Q: The target is a carrier domain-containing protein from Pseudomonas.

Target sequence: MEDTVLKLIEEAMEAGEGTLSKEQSLDWDSIAVLTFMSLANERLDKNLSANRLNACKSVDDVIGLVTES

Starting minibinder sequence: SALEELKELIRKYISRIKDDRKKRRLKRILDRAEDNEDEDQVIQILAVIADYIIAEGGEDPELARKLQELLDEVEKEQ

This is the structural model for those sequences.
């Protein structure tokens, strides 16, 4: 699950595979957040809050949010 | 419906974007939303896109007002 979420974040940011780590600070724009919401729904069947995603500060924060929902 | 009007106004905005990368990224999100059967998720995605447009598109206050009106109407229907 954690590696799957990491890869989706990389895809949403267009950052390239393998460029992010779990502990890394996450500084993503609104379009990347929207893209991630769409991907998480399509591939993981998760409905995520944009407000909560925007509050995430690291990749680990996003993983926790996906696992919680 | 207000939802269909919101989609159409957002698609019109996207079609006028000059930045090819931004245009492509937003168009992909909207295309996925049109295929999505979860109406609550679609509404959330469209609302965030509309808020983004309102914050960025300060040259066209009539567009911003129309978007806000449609958002308010869609959110009431939830």
């Amino acid at each position: 699950m954690e590696d799957t979420v990491l890869k989706l974040i990389e895809e949403a940011m267009e950052a390239g595979e393998g460029t992010l780590s779990k502990e890394q600070s996450l500084d993503w724009d609104s379009i990347a957040v929207l893209t991630f919401m769409s991907l998480a729904n399509e591939r993981l069947d998760k409905n995520l809050s944009a407000n909560r995603l925007n509050a995430c500060k690291s990749v680990d924060d996003v993983i926790g949010l996906v696992t919680e929902s | 419906s207000a939802l269909e009007e919101l989609k159409e106004l957002i698609r019109k905005y996207i079609s006028r974007i000059k930045d090819d990368r931004k245009k492509r990224r937003l168009k992909r999100i909207l295309d996925r939303a049109e295929d999505n059967e979860d109406e609550d998720q679609v509404i959330q995605i469209l609302a965030v896109i509309a808020d983004y447009i309102i914050a960025e598109g300060g040259e066209d206050p009539e567009l911003a007002r129309k978007l806000q009106e449609l958002l308010d109407e869609v959110e009431k229907e939830q």

A: Every structure and binding effect described here comes from a prediction model, not a laboratory measurement.

Q: In round one, does A2K make this a better binder?

A: No, it is predicted to be no different. Binder position 2, in helix 1, has no lasting contact with the target as either alanine or lysine. The starting design remains the running best.

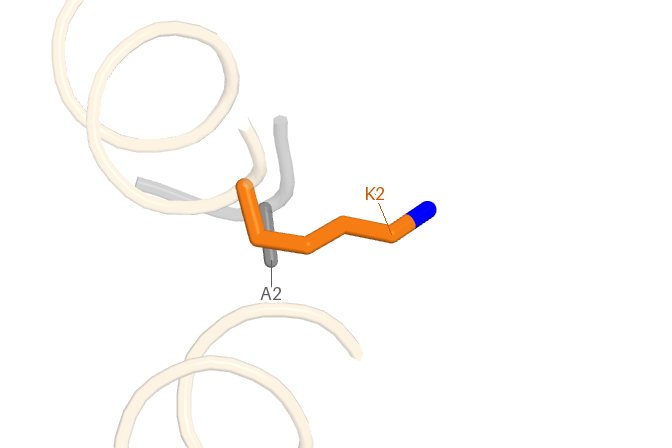
A2K, with no target residue near enough to draw; close-ups show old side chains in gray, new ones in orange and target residues in blue. Each close-up shows one of several predicted models, with close polar atoms joined by dashes; a bond that most other predictions lack is treated as absent in the text.

Q: Would L26M with Q41Y hurt the binder's grip?

A: No, predicted binding holds steady, and neither is kept. In binder helix 2, L26 rests against target I31, which methionine only grazes. In helix 3, tyrosine trades glutamine's contact with target N41 for packing against N47 and a hydrogen bond to the M37 backbone. Binder R25 also loses its salt bridge to target D29 but bonds to T35. Gains and losses may cancel.

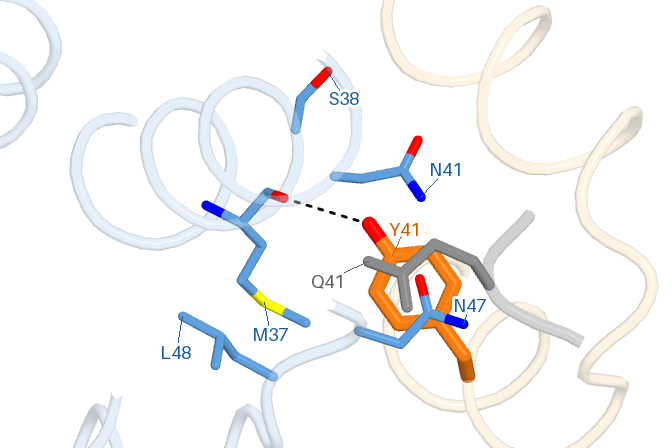
Q41Y beside target M37, N41, N47 and L48.

Q: Does R32H with Q41S push affinity up or down?

A: Neither direction, the prediction suggests, so both are dropped. In binder helix 2, histidine replaces arginine's salt bridge to target E42 with packing, while serine hydrogen-bonds to target N41, where glutamine leaned. Both positions keep a partner, which may explain the tolerance.

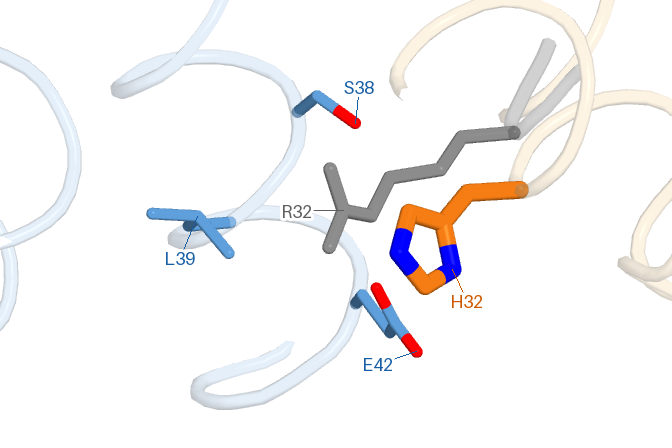
R32H beside target S38, L39 and E42.

Q: Does R25D improve the binder?

A: No, it is predicted to make a worse one. Binder R25, in helix 2, lies against target E14 and I31 and forms a salt bridge with D29. Aspartate gives up these contacts and puts a negative charge near target E14, probably repelling it.

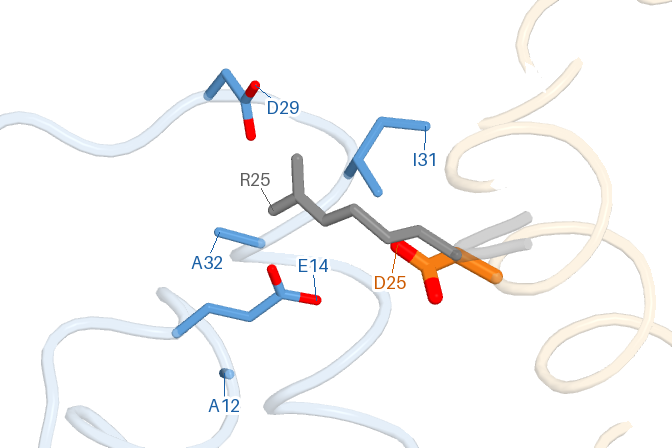
R25D with target E14, D29 and I31.

Q: Would R25I loosen the binder's hold?

A: Yes, modelled binding weakens. Isoleucine touches target L34 but cannot pair with D29. The binder shifts, and its R21 loses a salt bridge to target E14. So the trouble with aspartate seems to go beyond repulsion, since a neutral replacement also falls short. Arginine stays.

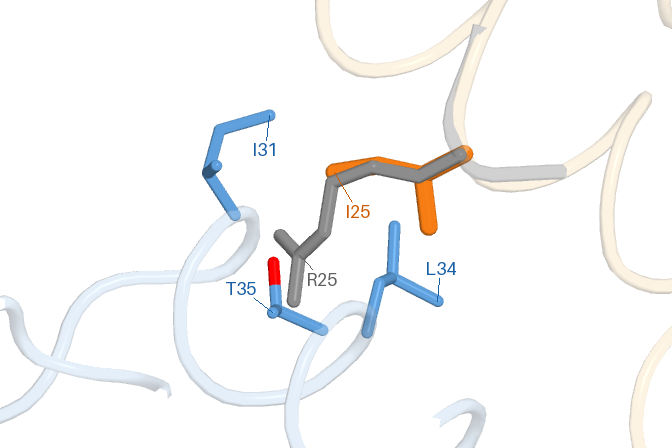
R25I near target I31, L34 and T35, with the old binder laid onto the new pose.

Q: Which way does R21Q with R24Q move affinity?

A: Down, by prediction, so neither is kept. Both arginines, in binder helix 2, form salt bridges with target E14. Binder Q21 manages a hydrogen bond there, Q24 has no stable partner, and R25 loses its bridge to target D29. This acidic patch appears to prefer positive charge to neutral amides.

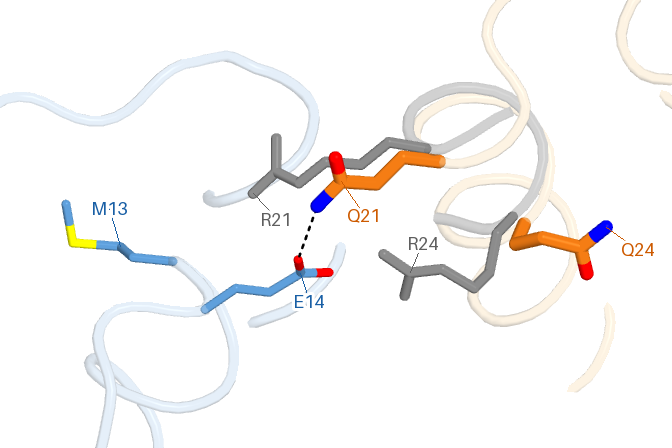
R21Q and R24Q beside target M13 and E14.

Q: Does D38N make for a better binder?

A: Yes, it is predicted to, and it becomes the running best. This binder loop residue goes from hydrogen-bonding with target N47 to packing against it. Binder R25 and Q44 gain hydrogen bonds to the target backbone at A12 and A50. Those bonds also appear in weaker variants, so the contacts do not fully explain the gain.

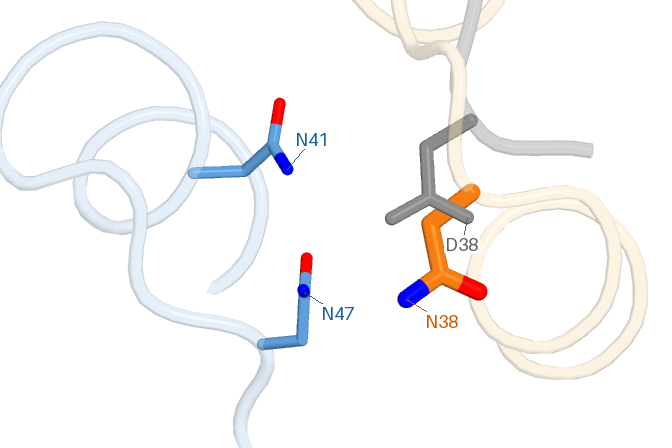
D38N beside target N41 and N47.

Q: Would adding I29V and A33I hurt the grip?

A: No, they improve it in the model, and both join D38N in the running best. In binder helix 2, valine keeps isoleucine's packing against target L34 and T35, while position 33, previously out of contact, now brushes target S38. Binder R32, N38 and Q44 gain hydrogen bonds to target S38, N47 and the L48 backbone, respectively. The helix may seat better, though neither mutation can be credited alone.

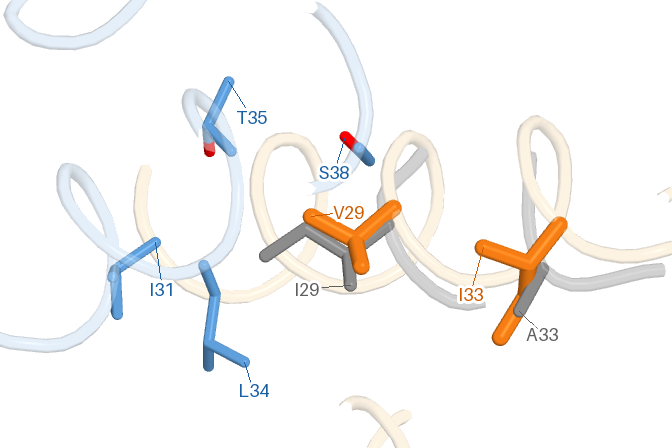
I29V and A33I with target I31, L34, T35 and S38.

Q: Does R24K with R25N send affinity up or down?

A: Sharply down, the model predicts, and both are discarded. Lysine stays positive but fails to hold arginine's salt bridge to target E14. Asparagine hydrogen-bonds to target E14 and still touches I31, but the bridge to D29 is gone. Reach may matter here along with charge.

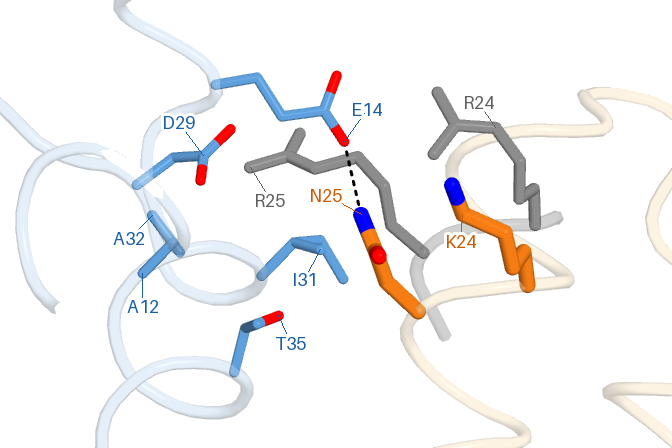
R24K and R25N with target E14, D29 and I31.

Q: Is the binder better with R32S and Q41S?

A: No, predicted binding is much the same, so the running best stands. Binder R32 lies across target S38, L39 and E42, with a hydrogen bond to S38 and a salt bridge to E42; serine hardly reaches them. Binder position 41 switches from packing to hydrogen bonds with target N41 and N47, and binder R28 pairs with target E11, which may compensate.

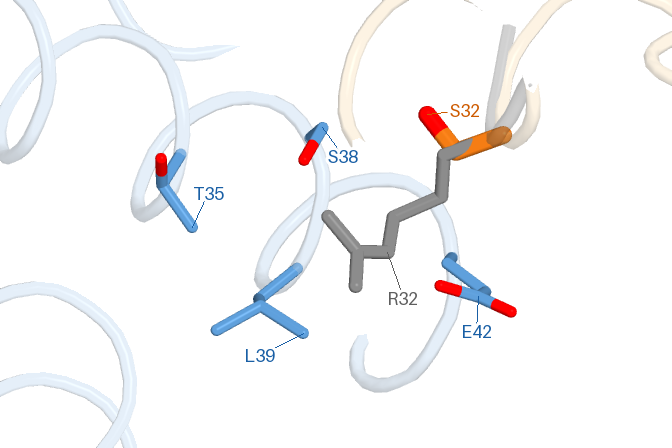
R32S beside target S38, L39 and E42.

Q: Would R25M with N38S weaken the grip?

A: Yes, predicted binding is far weaker, and neither carries forward. Methionine preserves packing against target E14 and I31 and adds T35, but has no charge for D29. The new loop serine loses asparagine's hydrogen bond to target N47. Packing alone seems a poor substitute for arginine, although either mutation could contribute to the drop.

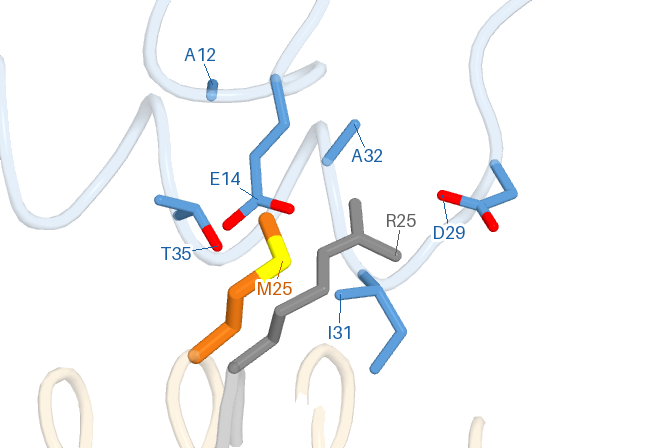
R25M with target E14, D29, I31 and T35.

Q: In your view, does R25Y raise or lower affinity?

A: It lowers predicted affinity greatly and is dropped. The model finds no reliable placement for this binder, so its contacts cannot be described. Plausibly, a bulky neutral ring cannot reproduce arginine's fit among target E14, D29 and I31.

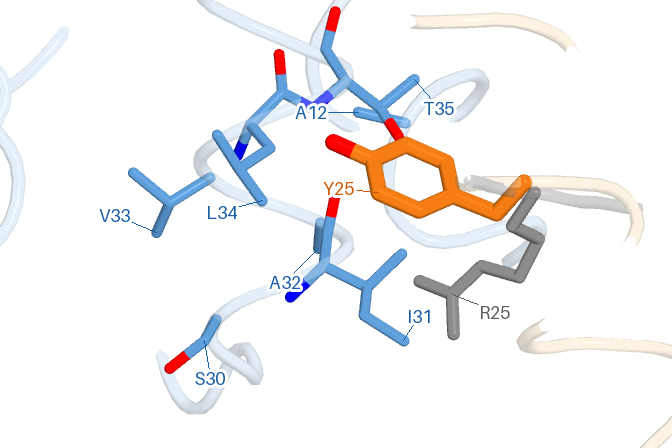
R25Y laid onto the earlier design's pose, near target S30, I31, L34 and T35.

Q: Does R28K give a better binder?

A: No, it is computed to be no different and is not kept. Binder R28, in helix 2, only skims target E14, and lysine makes no lasting contact, so there is apparently little to lose.

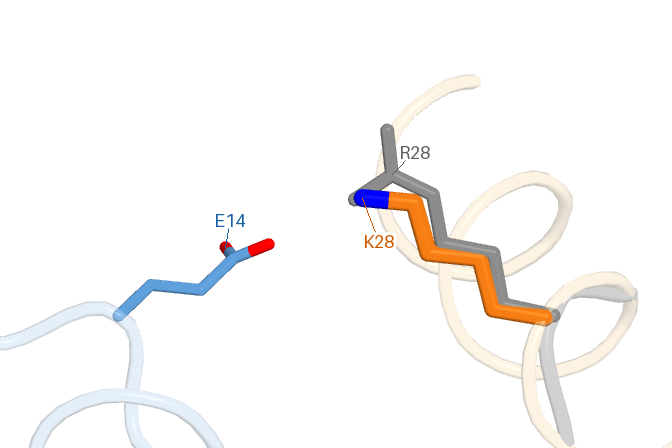
R28K near target E14.

Q: Would Q41Y with V48G hurt the binder's hold?

A: No, it is predicted to improve it, and both enter the running best. Glutamine rests against target N41 and N47; tyrosine extends that packing to M37 and L48 and hydrogen-bonds to the backbone of both. Further along binder helix 3, glycine gives up most of valine's contact with target L34. The ring and hydroxyl are a tempting explanation, but Q41Y brings no gain alongside L26M in round two, and neither mutation is tried alone.

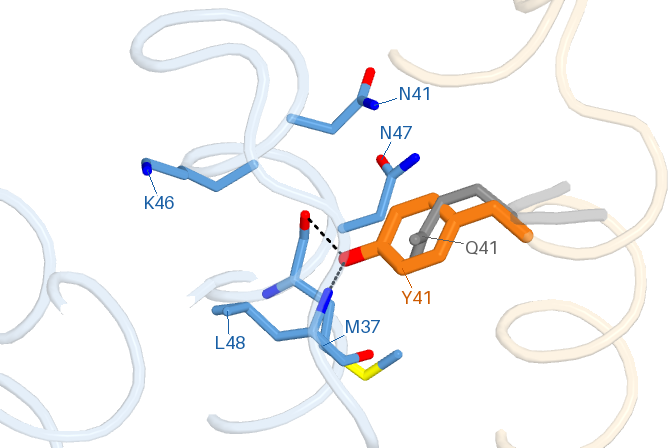
Q41Y among target M37, N41, N47 and L48.

Q: Does A55E move affinity up or down?

A: Neither way, by prediction, and it is left out. This position in binder helix 3 has no steady target partner before or after, so the added charge seems to go unfelt.

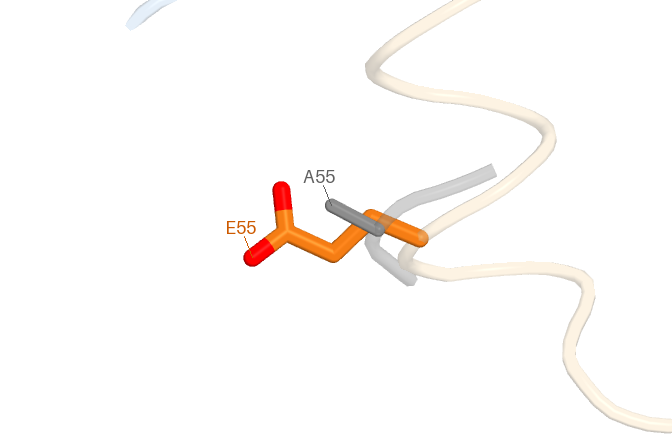
A55E, with no target residue close enough to draw.

Q: Do R24K and Y52M make a better binder?

A: No, modelled binding is about equal, and the running best stays. In binder helix 3, methionine covers target I31 as tyrosine does. Lysine again loses the salt bridge to target E14, but binder R25 and R28 now form their own with it, perhaps making up the loss.

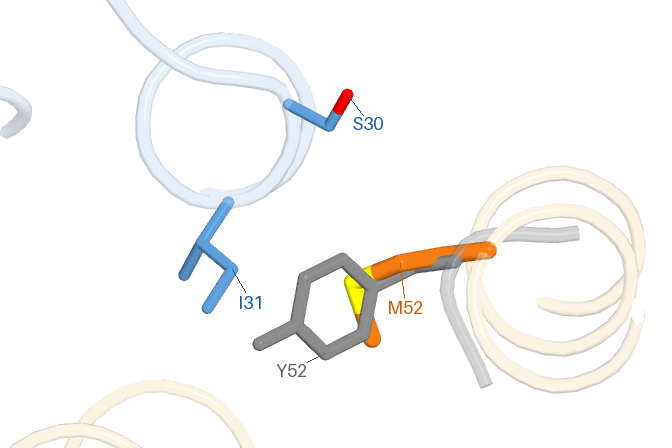
Y52M beside target S30 and I31.

Q: Would R32A hurt the grip?

A: Yes, predicted binding weakens greatly, so arginine stays. Alanine loses the packing and polar bonds across target S38, L39 and E42, merely grazing S38, and binder Y41 lets go of target L48. Serine is tolerated here in round ten, alongside Q41S, so the need for a larger side chain may depend on the rest of the binder, possibly on Y41.

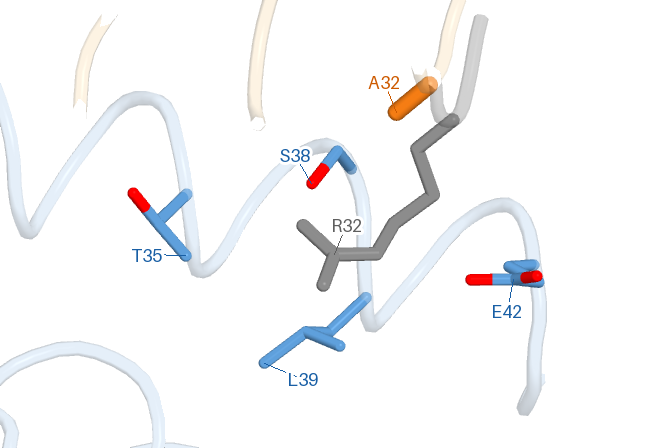
R32A beside target S38, L39 and E42.

Q: Which way do N36S and V74A push affinity?

A: Neither, it seems from the model, and they are not kept. In the binder loop, serine loses asparagine's hydrogen bond to target N41 and scarcely touches it, suggesting that bond is dispensable. Binder position 74, in helix 4, has no steady target contact either way.

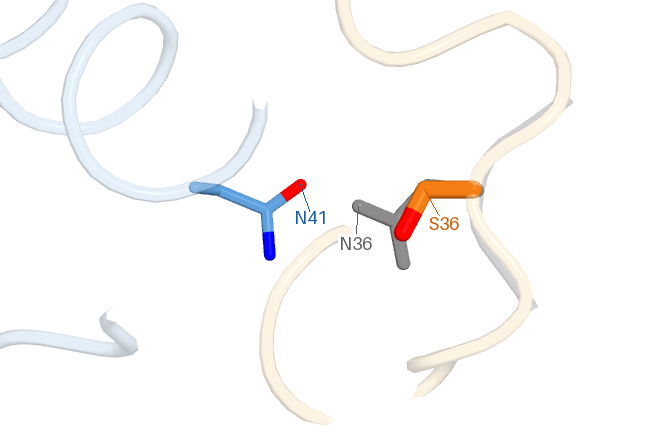
N36S near target N41.

Q: Does R32I with D40S improve the binder?

A: No, it is predicted to be no different, and the running best stands. Isoleucine loses arginine's hydrogen bond and salt bridge but still lies against target S38, L39 and E42. Binder position 40, in helix 3, has no stable contact before or after. Compared with alanine, this suggests that packing matters more than charge at binder position 32.

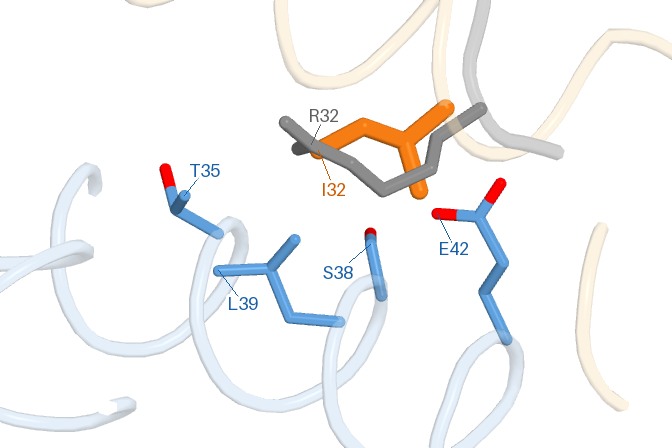
R32I beside target S38, L39 and E42.

Q: Which design is best overall?

A: The one from round fourteen, carrying I29V, A33I, D38N, Q41Y and V48G. It is predicted to bind far better than the start, with a confidently modelled interface.

Final sequence: SALEELKELIRKYISRIKDDRKKRRLKRVLDRIEDNENEDYVIQILAGIADYIIAEGGEDPELARKLQELLDEVEKEQ

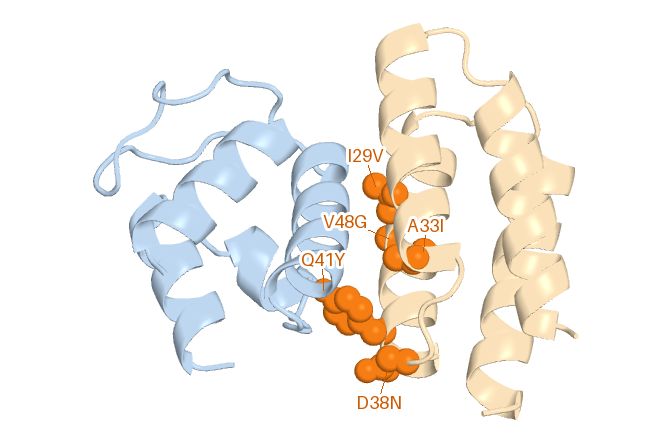
The final complex, with the target pale blue, the binder pale orange and side chains that differ from the start as orange spheres.

Q: What does this target want from a binder?

A: The predictions favor arginines on binder helix 2 facing the target's acidic loop residues: R21 and R24 for E14, and R25 for D29. Binder R25 looks the least replaceable, probably because it combines charge, reach and packing. Binder K22, L26 and Y52 surround target I31, with methionine tolerated at 26 and 52, while the small hydrophobic V29 meets target T35. Binder position 32 is best filled by something large enough to cover target S38, L39 and E42, such as arginine or isoleucine.

The predictions also favor asparagine over aspartate at binder position 38. On helix 3, binder Y41 and Q44 supply hydrogen bonds to the target backbone around L48 and join I45 in packing against target M37. Q41Y is supported only together with V48G, as I29V is with A33I.

For predicted affinity, avoid acidic or neutral replacements for binder R25, neutralizing R21 and R24 together, and shrinking position 32 to alanine in the Y41 design.